Student: The target is an excisionase family DNA binding protein from Serinibacter salmoneus.

Target sequence: MIMSAVPHETALLSEPPTPALPVLLTYTQVADYLGVHTRTVTRLVASGELTAVCLSGGTRRITESAVVEMLERAEVAR

Starting minibinder: GREEVEREYRRLSREFARARDEDVRDYMLPNLNIAYQMFLQGDRTVSAASVEEQEAEMREIWRDDPSEETARTLERYLGFARLVAAALQ

Predicted complex (target, then binder):
């Protein structure tokens, strides 16, 4: 169970509840979404700006929420 | 066995930590550390199949002209991951 999938929701909003299972993205999928090289994604994870999760077998994935959280921080810095 | 995994981990972690290519330090070294930690925990989800899945993903990430150092360390990481998978059988 992914209990941390909705830690940022502190009040009821008009949007629907977040699904119980997070959307997991590969490094390549995140790079495509952001319009950057995959190497940029590896650097974002290494710096801690983007949080990756480790799945069984040692495979790393990035949650959709981690991408959203990073983008929200970048918007504030505008 | 265990002694071989520990020897290889120490050798490769030193090599990866000294790498000039940041992709090695930013991606390969963390993967090496994770594989070793899973070995120490006896995590049998590390298997030949899981290593094949990792290989495919890593080759996709560096499909476009990796540095020589990154390409070399990718192969060495995969060799280590296979060693771990075998040791956990």
């Amino acid at each position: 169970m992914i209990m941390s999938a909705v830690p940022h929701e502190t009040a009821l909003l008009s949007e629907p509840p977040t699904p119980a299972l997070p959307v997991l993205l590969t490094y390549t999928q995140v790079a495509d979404y952001l319009g950057v090289h995959t190497r940029t994604v590896t650097r974002l994870v290494a710096s801690g700006e983007l949080t990756a999760v480790c799945l069984s077998g040692g495979t790393r994935r990035i949650t959709e929420s981690a991408v959203v959280e990073m983008l929200e921080r970048a918007e504030v810095a505008r | 066995g265990r002694e071989e995994v520990e020897r290889e981990y120490r050798r490769l972690s030193r090599e990866f930590a000294r790498a000039r290519d940041e992709d090695v330090r930013d991606y390969m070294l963390p993967n090496l550390n994770i594989a070793y930690q899973m070995f120490l925990q006896g995590d049998r989800t590390v298997s030949a199949a899981s290593v094949e899945e990792q290989e495919a993903e890593m080759r996709e990430i560096w499909r476009d002209d990796p540095s020589e150092e990154t390409a070399r360390t990718l192969e060495r990481y995969l060799g280590f991951a296979r060693l771990v998978a075998a040791a956990l059988q």

Tutor: All structures and binding outcomes here are computer predictions rather than measurements.

Student: What happens with Asp26Glu and Tyr27Lys in the binder?

Tutor: Predicted affinity falls sharply. In the starting design, Asp26 rests against target Ala46, and the binder's Tyr27 lies against the target's own Tyr27 and Thr42. The mutant has no reliable bound structure, but trading a ring for a positive charge near several target arginines is a plausible cause.

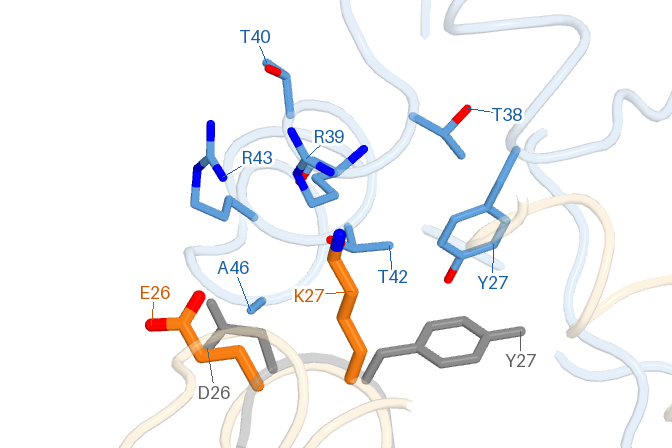
Tyr27Lys and Asp26Glu overlaid on the earlier pose near target Tyr27, Thr42 and Ala46, with old side chains gray, new ones orange and target residues blue. Here and below, any dashes link polar atoms that lie close in one sampled model; some don't hold up in repeat predictions, and the text doesn't count them.

Student: What about Glu22Lys, Thr45Ile, Glu57Ser and Ile61Ala?

Tutor: Computed binding goes far down, and the binder's placement becomes uncertain. The swaps put a positive charge by target Arg43, remove the acid paired with target Arg61, and shrink the side chain touching target Tyr27 and Thr38. They also replace Thr45, which hydrogen bonds to the target's Gly57 backbone. Any of these could contribute.

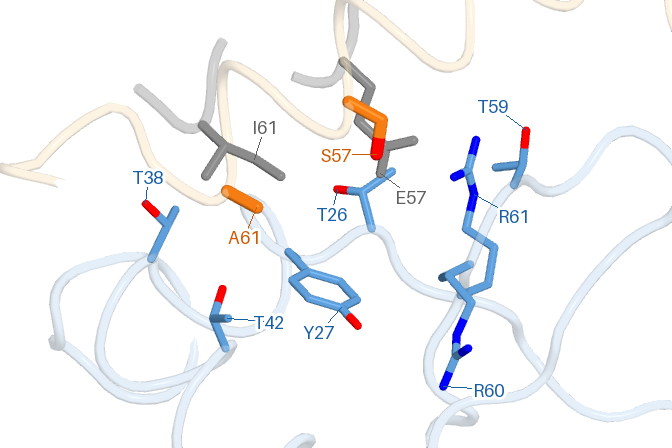
Ile61Ala and Glu57Ser with target Tyr27, Thr38 and Arg61.

Student: And Asp23Asn, Tyr27Asn, Ile34Gln and Thr45Gln?

Tutor: Predicted affinity decreases greatly, with no dependable complex to inspect. Originally Asp23 touches target Arg39 and Ile34 leans on target Arg60. Amides would cancel the first residue's charge and probably make poor substitutes for the nonpolar surfaces of binder Tyr27 and Ile34.

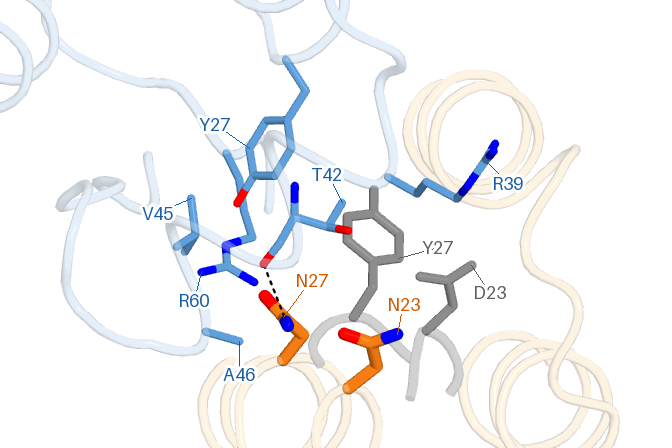
Tyr27Asn and Asp23Asn with target Tyr27, Arg39 and Thr42.

Student: How do Val46Ala, Gln54Tyr and Glu60Ser fare?

Tutor: There is a large fall in predicted affinity. Val46 sits against target Gly57, Gln54 hydrogen bonds to the backbone of target Gly57 and Gly58, and Glu60 grazes target Thr28. A bulky tyrosine may not fit against those glycines, though the mutant's position is too uncertain to tell.

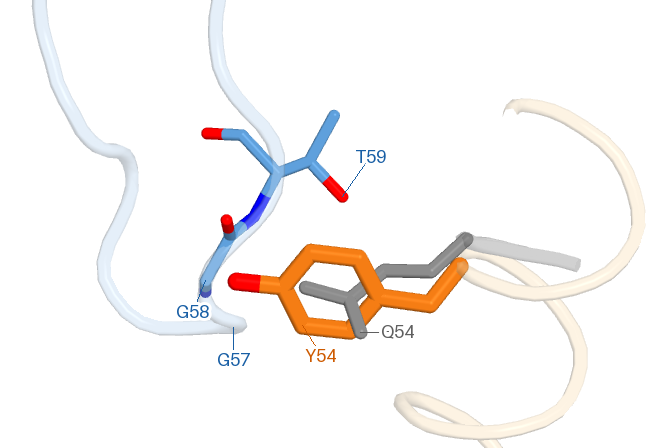
Gln54Tyr with target Gly57, Gly58 and Thr59.

Student: What of Asp26Glu, Gln54Tyr, Glu57Ile and Glu60Phe?

Tutor: Computed binding goes down steeply, so the starting design remains the running best. No clear binding mode emerges. Isoleucine cannot keep Glu57's salt bridge to target Arg61, and Gln54's amide is gone again, so lost polar pairing is a likely factor.

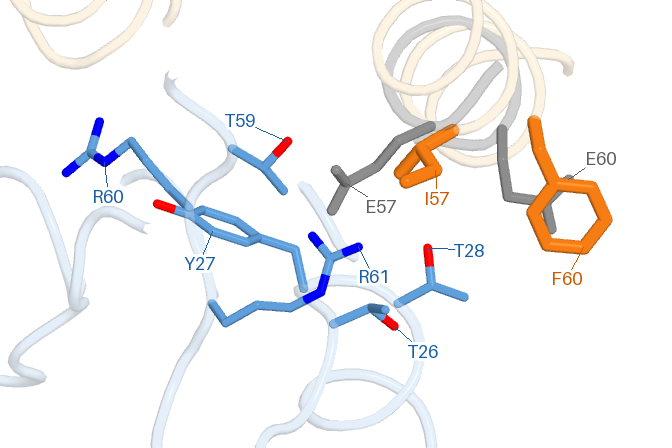
Glu57Ile and Glu60Phe overlaid on the earlier pose near target Thr28 and Arg61.

Student: What do Met28Leu and Trp62Phe do?

Tutor: Predicted affinity rises, and this mutant becomes the running best. Neither new side chain touches the target consistently, whereas Trp62 brushes target Arg39 beforehand. Binder Ile61 exchanges its packing against target Thr38 for a backbone hydrogen bond to it. The swaps may help the helices settle, but direct contacts don't explain the gain.

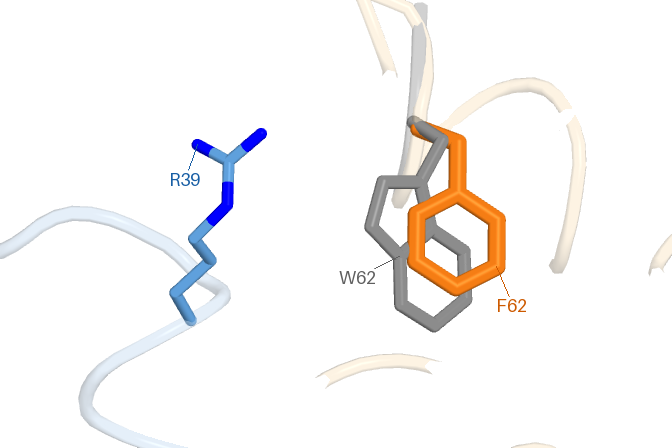
Trp62Phe with target Arg39.

Student: On that background, what about Thr45His and Ile61Asn?

Tutor: Predicted affinity decreases sharply. His45 still touches target Ser56 but loses the bond to the Gly57 backbone, and binder Gln54 loses its bonds to both target glycines. Asn61 hydrogen bonds to target Thr28 but leaves target Tyr27. New polar contacts apparently cannot make up for the lost backbone bonds and hydrophobic packing.

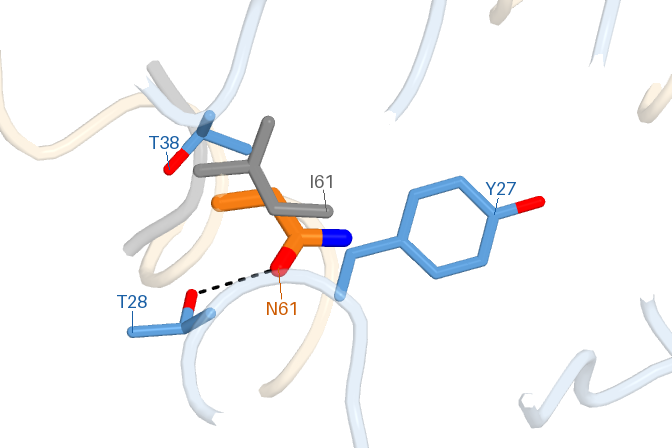
Ile61Asn with target Tyr27, Thr28 and Thr38.

Student: And Thr45Glu with Arg63Leu?

Tutor: Computed binding goes down. Glu45 also stays against target Ser56 without bonding to Gly57, and binder Gln54 lets go of target Gly58. Leu63 gives up only a faint contact with target Thr28. Although contacts form elsewhere, this again suggests that the hold on the glycines matters.

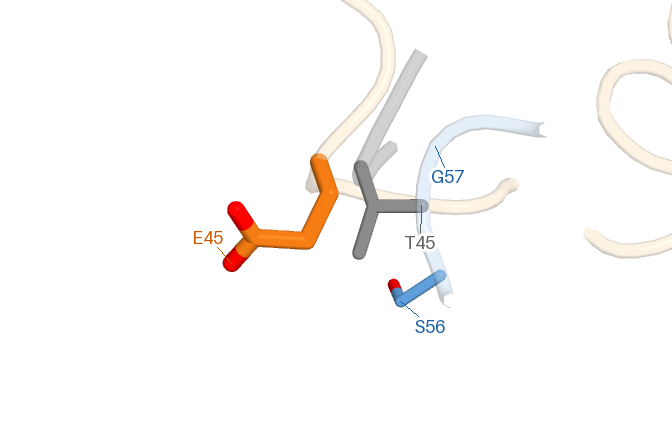
Thr45Glu with target Ser56 and Gly57.

Student: What comes of Glu22Met, Pro30Leu, Met38Lys and Val46Gln?

Tutor: Predicted affinity falls a long way, and the mutant cannot be placed reliably. In the running best, Glu22 pairs with target Arg43, Met38 covers target Gly57 and Gly58, and Val46 adjoins Gly57. Burying lysine and glutamine there would probably be costly, since both prefer water.

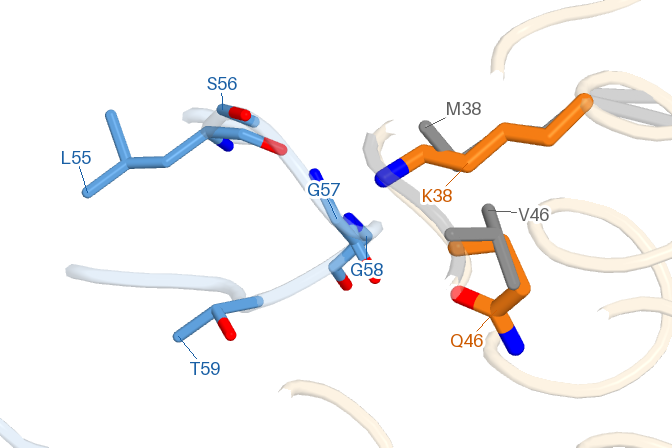
Met38Lys and Val46Gln overlaid on the earlier pose near target Ser56, Gly57 and Gly58.

Student: How about Val46Ala and Asp64Ser?

Tutor: Predicted affinity is about level, so neither swap is kept. Ala46 hardly reaches target Gly57, but binder Ser50 now touches it. Ser64 gains a hydrogen bond to target His37, while binder Gln54 loses one to target Gly58. Alanine seems tolerable here, which points to Gln54Tyr or Glu60Ser in the earlier Val46Ala mutant.

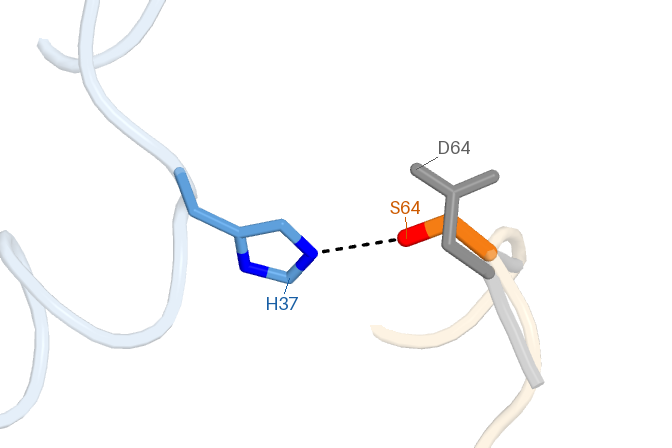
Asp64Ser with target His37.

Student: What happens with Asn31Asp, Glu57Asp and Met58Ile?

Tutor: Predicted affinity increases greatly, and all three swaps enter the running best. Where Asn31 only skims target Arg60, Asp31 forms a salt bridge with it. The shorter Asp57 keeps the bridge to target Arg61, and Ile58 has no lasting target contact. Binder Tyr27 also gains packing against target Arg60, and Asp23 bonds to target Thr42. Better charge matching and a closer fit may both contribute, but no swap is isolated.

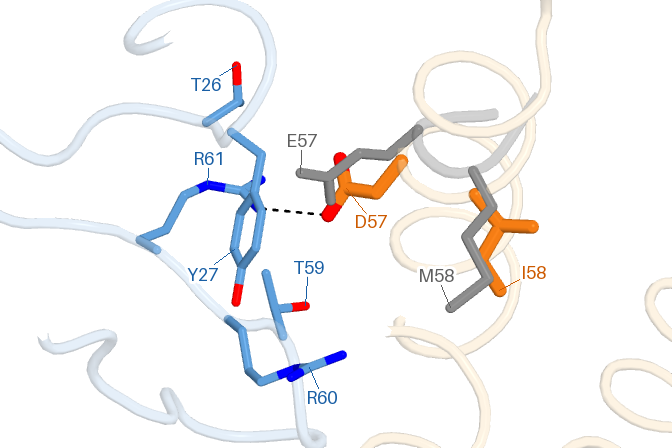
Glu57Asp and Met58Ile with target Tyr27, Arg60 and Arg61.

Student: And Glu22Tyr, Asp23Glu, Thr45Ser and Glu60Tyr?

Tutor: This time predicted affinity falls. Tyr22 loses the salt bridge to target Arg43, and Glu23, though still acidic, loses the one to target Arg39. Tyr60 touches target Thr28 without the former hydrogen bond. Ser45 preserves the bond to target Gly57, so the lost charge pairs look more responsible.

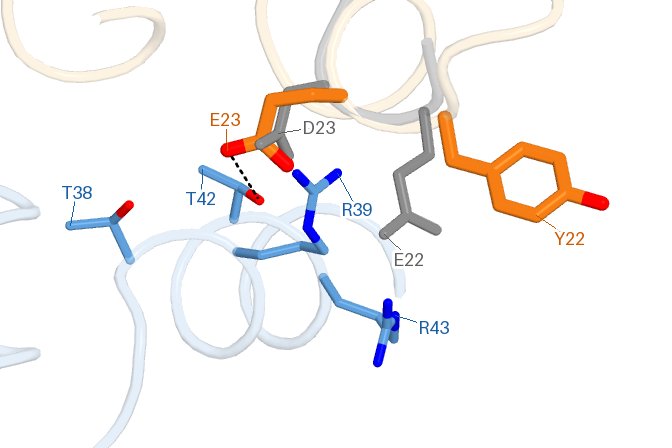
Asp23Glu and Glu22Tyr with target Arg39, Thr42 and Arg43.

Student: What about Glu22Pro, Asp31Ser and Arg76Lys?

Tutor: Computed binding hardly moves, and the running best stands. Pro22 drops the bridge to target Arg43, Ser31 holds target Arg60 by a hydrogen bond instead of a salt bridge, and Lys76 makes no stable contact. New bonds from binder Ser50 and Gln54 to the target's Gly57 backbone may compensate. Neither bridge appears indispensable.

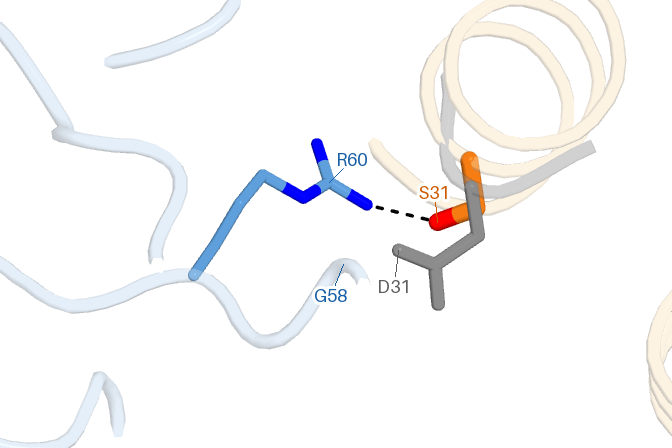
Asp31Ser with target Gly58 and Arg60.

Student: How do Thr45Val, Ser50Lys and Glu53Leu turn out?

Tutor: Computed binding goes down heavily, leaving no trustworthy complex. Valine has threonine's shape without its hydroxyl, and lysine may crowd the spot where Ser50 meets target Gly57. Leucine can reproduce neither Glu53's hydrogen bond to target Thr59 nor its bridge to target Arg61. Their effects can't be separated.

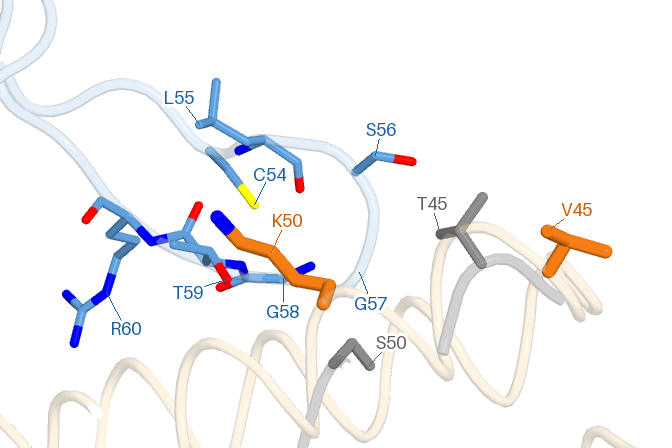
Thr45Val and Ser50Lys overlaid on the earlier pose near target Ser56, Gly57 and Thr59.

Student: And Pro30Val with Met38Leu?

Tutor: Predicted affinity is essentially unchanged, so the pair is not adopted. Val30 rests on target Arg60, which proline only grazes, while Leu38 keeps methionine's contact with target Gly57 but not Gly58. A gain and a loss may cancel, or both may matter little.

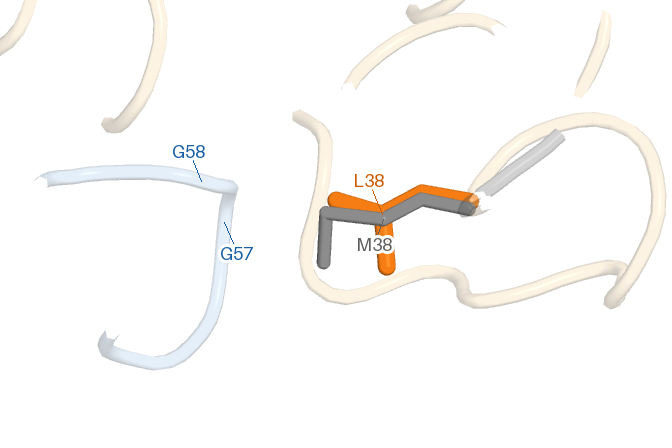
Met38Leu with target Gly57 and Gly58.

Student: What do Glu3Ala, Ala19Val, Pro30Val and Gly79Ala give?

Tutor: Computed binding goes up, making this the running best. Of the four, only Val30 steadily touches the target, again at Arg60. Binder Asp21 gains a salt bridge to target Arg39, and Asp23 leaves target Thr42 for a bridge to Arg43. The other swaps might adjust the fold, as alanine suits helices better than glycine, but the credit belongs to the group.

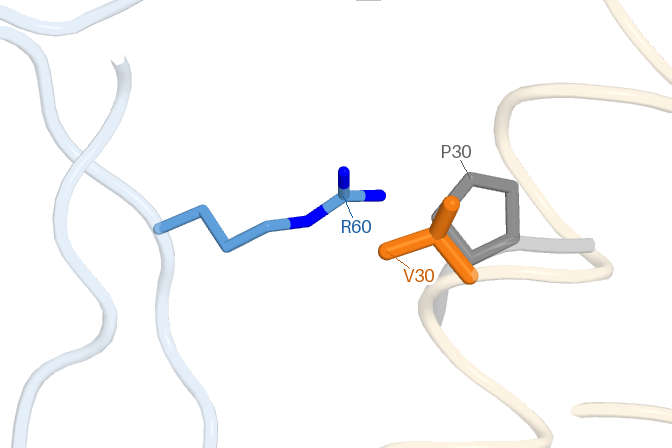
Pro30Val with target Arg60.

Student: What about Tyr27Asp and Met38Leu?

Tutor: Predicted affinity decreases. Asp27 keeps the backbone hydrogen bond with target Arg60 and adds a salt bridge, but the ring's packing against target Tyr27, Thr42 and Arg60 disappears. Leu38 only skims the target glycines. Since Met38Leu is tolerated in an earlier pair, the missing ring is the likelier cause.

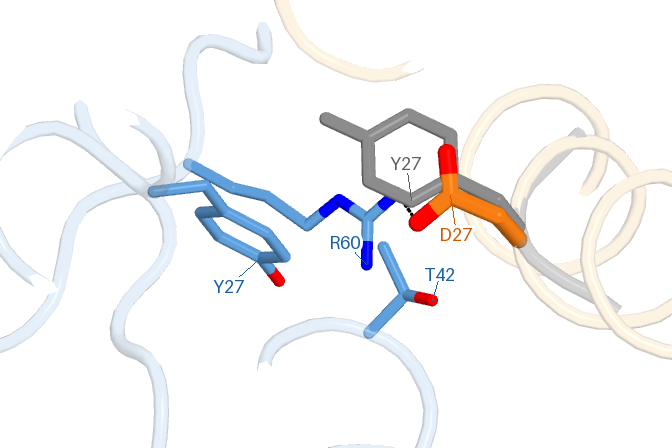
Tyr27Asp with target Tyr27, Thr42 and Arg60.

Student: And Tyr27Thr with Asp57Tyr?

Tutor: Predicted affinity falls steeply. Thr27 retains only the backbone bond with target Arg60. Tyr57 touches target Tyr27, Thr59 and Arg60, but the salt bridge to Arg61 is gone, and binder Glu53 loses both target Thr59 and Arg61. A ring here apparently cannot replace the original ring and two charge pairs.

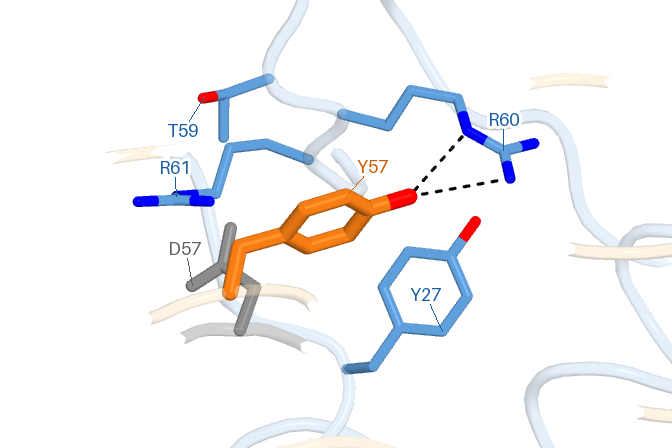
Asp57Tyr with target Tyr27, Thr59, Arg60 and Arg61.

Student: Which design comes out best overall?

Tutor: It carries Glu3Ala, Ala19Val, Met28Leu, Pro30Val, Asn31Asp, Glu57Asp, Met58Ile, Trp62Phe and Gly79Ala. Its predicted affinity is far above the starting design's, and its interface is modelled with confidence.

Final sequence: GRAEVEREYRRLSREFARVRDEDVRDYLLVDLNIAYQMFLQGDRTVSAASVEEQEADIREIFRDDPSEETARTLERYLAFARLVAAALQ

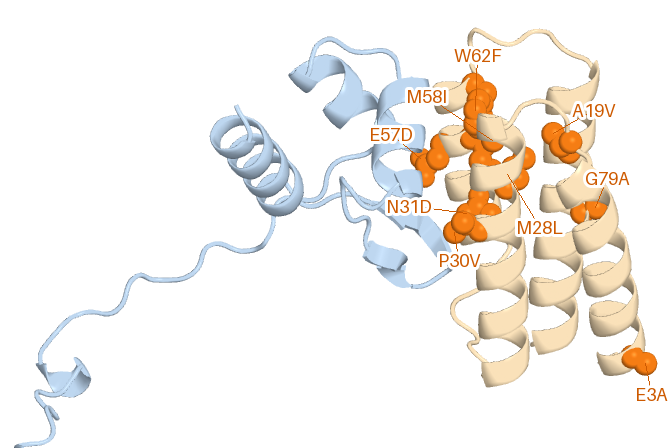
The final complex, with the target pale blue, the binder pale orange and side chains that differ from the start as orange spheres.

Student: So what does this target want from a binder?

Tutor: The predictions favor acids facing its arginines: binder Asp21, Asp23 and Asp65 at target Arg39, Asp23 also at Arg43, Asp31 at Arg60, and Glu53 and Asp57 at Arg61. Every mutant that removes an acid facing Arg61 loses heavily, though always alongside other swaps, while serine can serve at binder position 31.

They also favor nonpolar packing, with binder Tyr27 and Ile61 against target Tyr27, and binder Tyr27, Val30 and Ile34 along target Arg60. The target's Gly57 and Gly58 appear to suit a hydrophobic cover such as binder Met38, with backbone hydrogen bonds from Gln54 and a small hydroxyl-bearing residue at 45.

As far as combined swaps can show, the predictions favor avoiding loss of the binder's ring at 27, small or polar residues at 61, lysine near the target's arginines or glycines, and bulkier side chains at 45 and 54.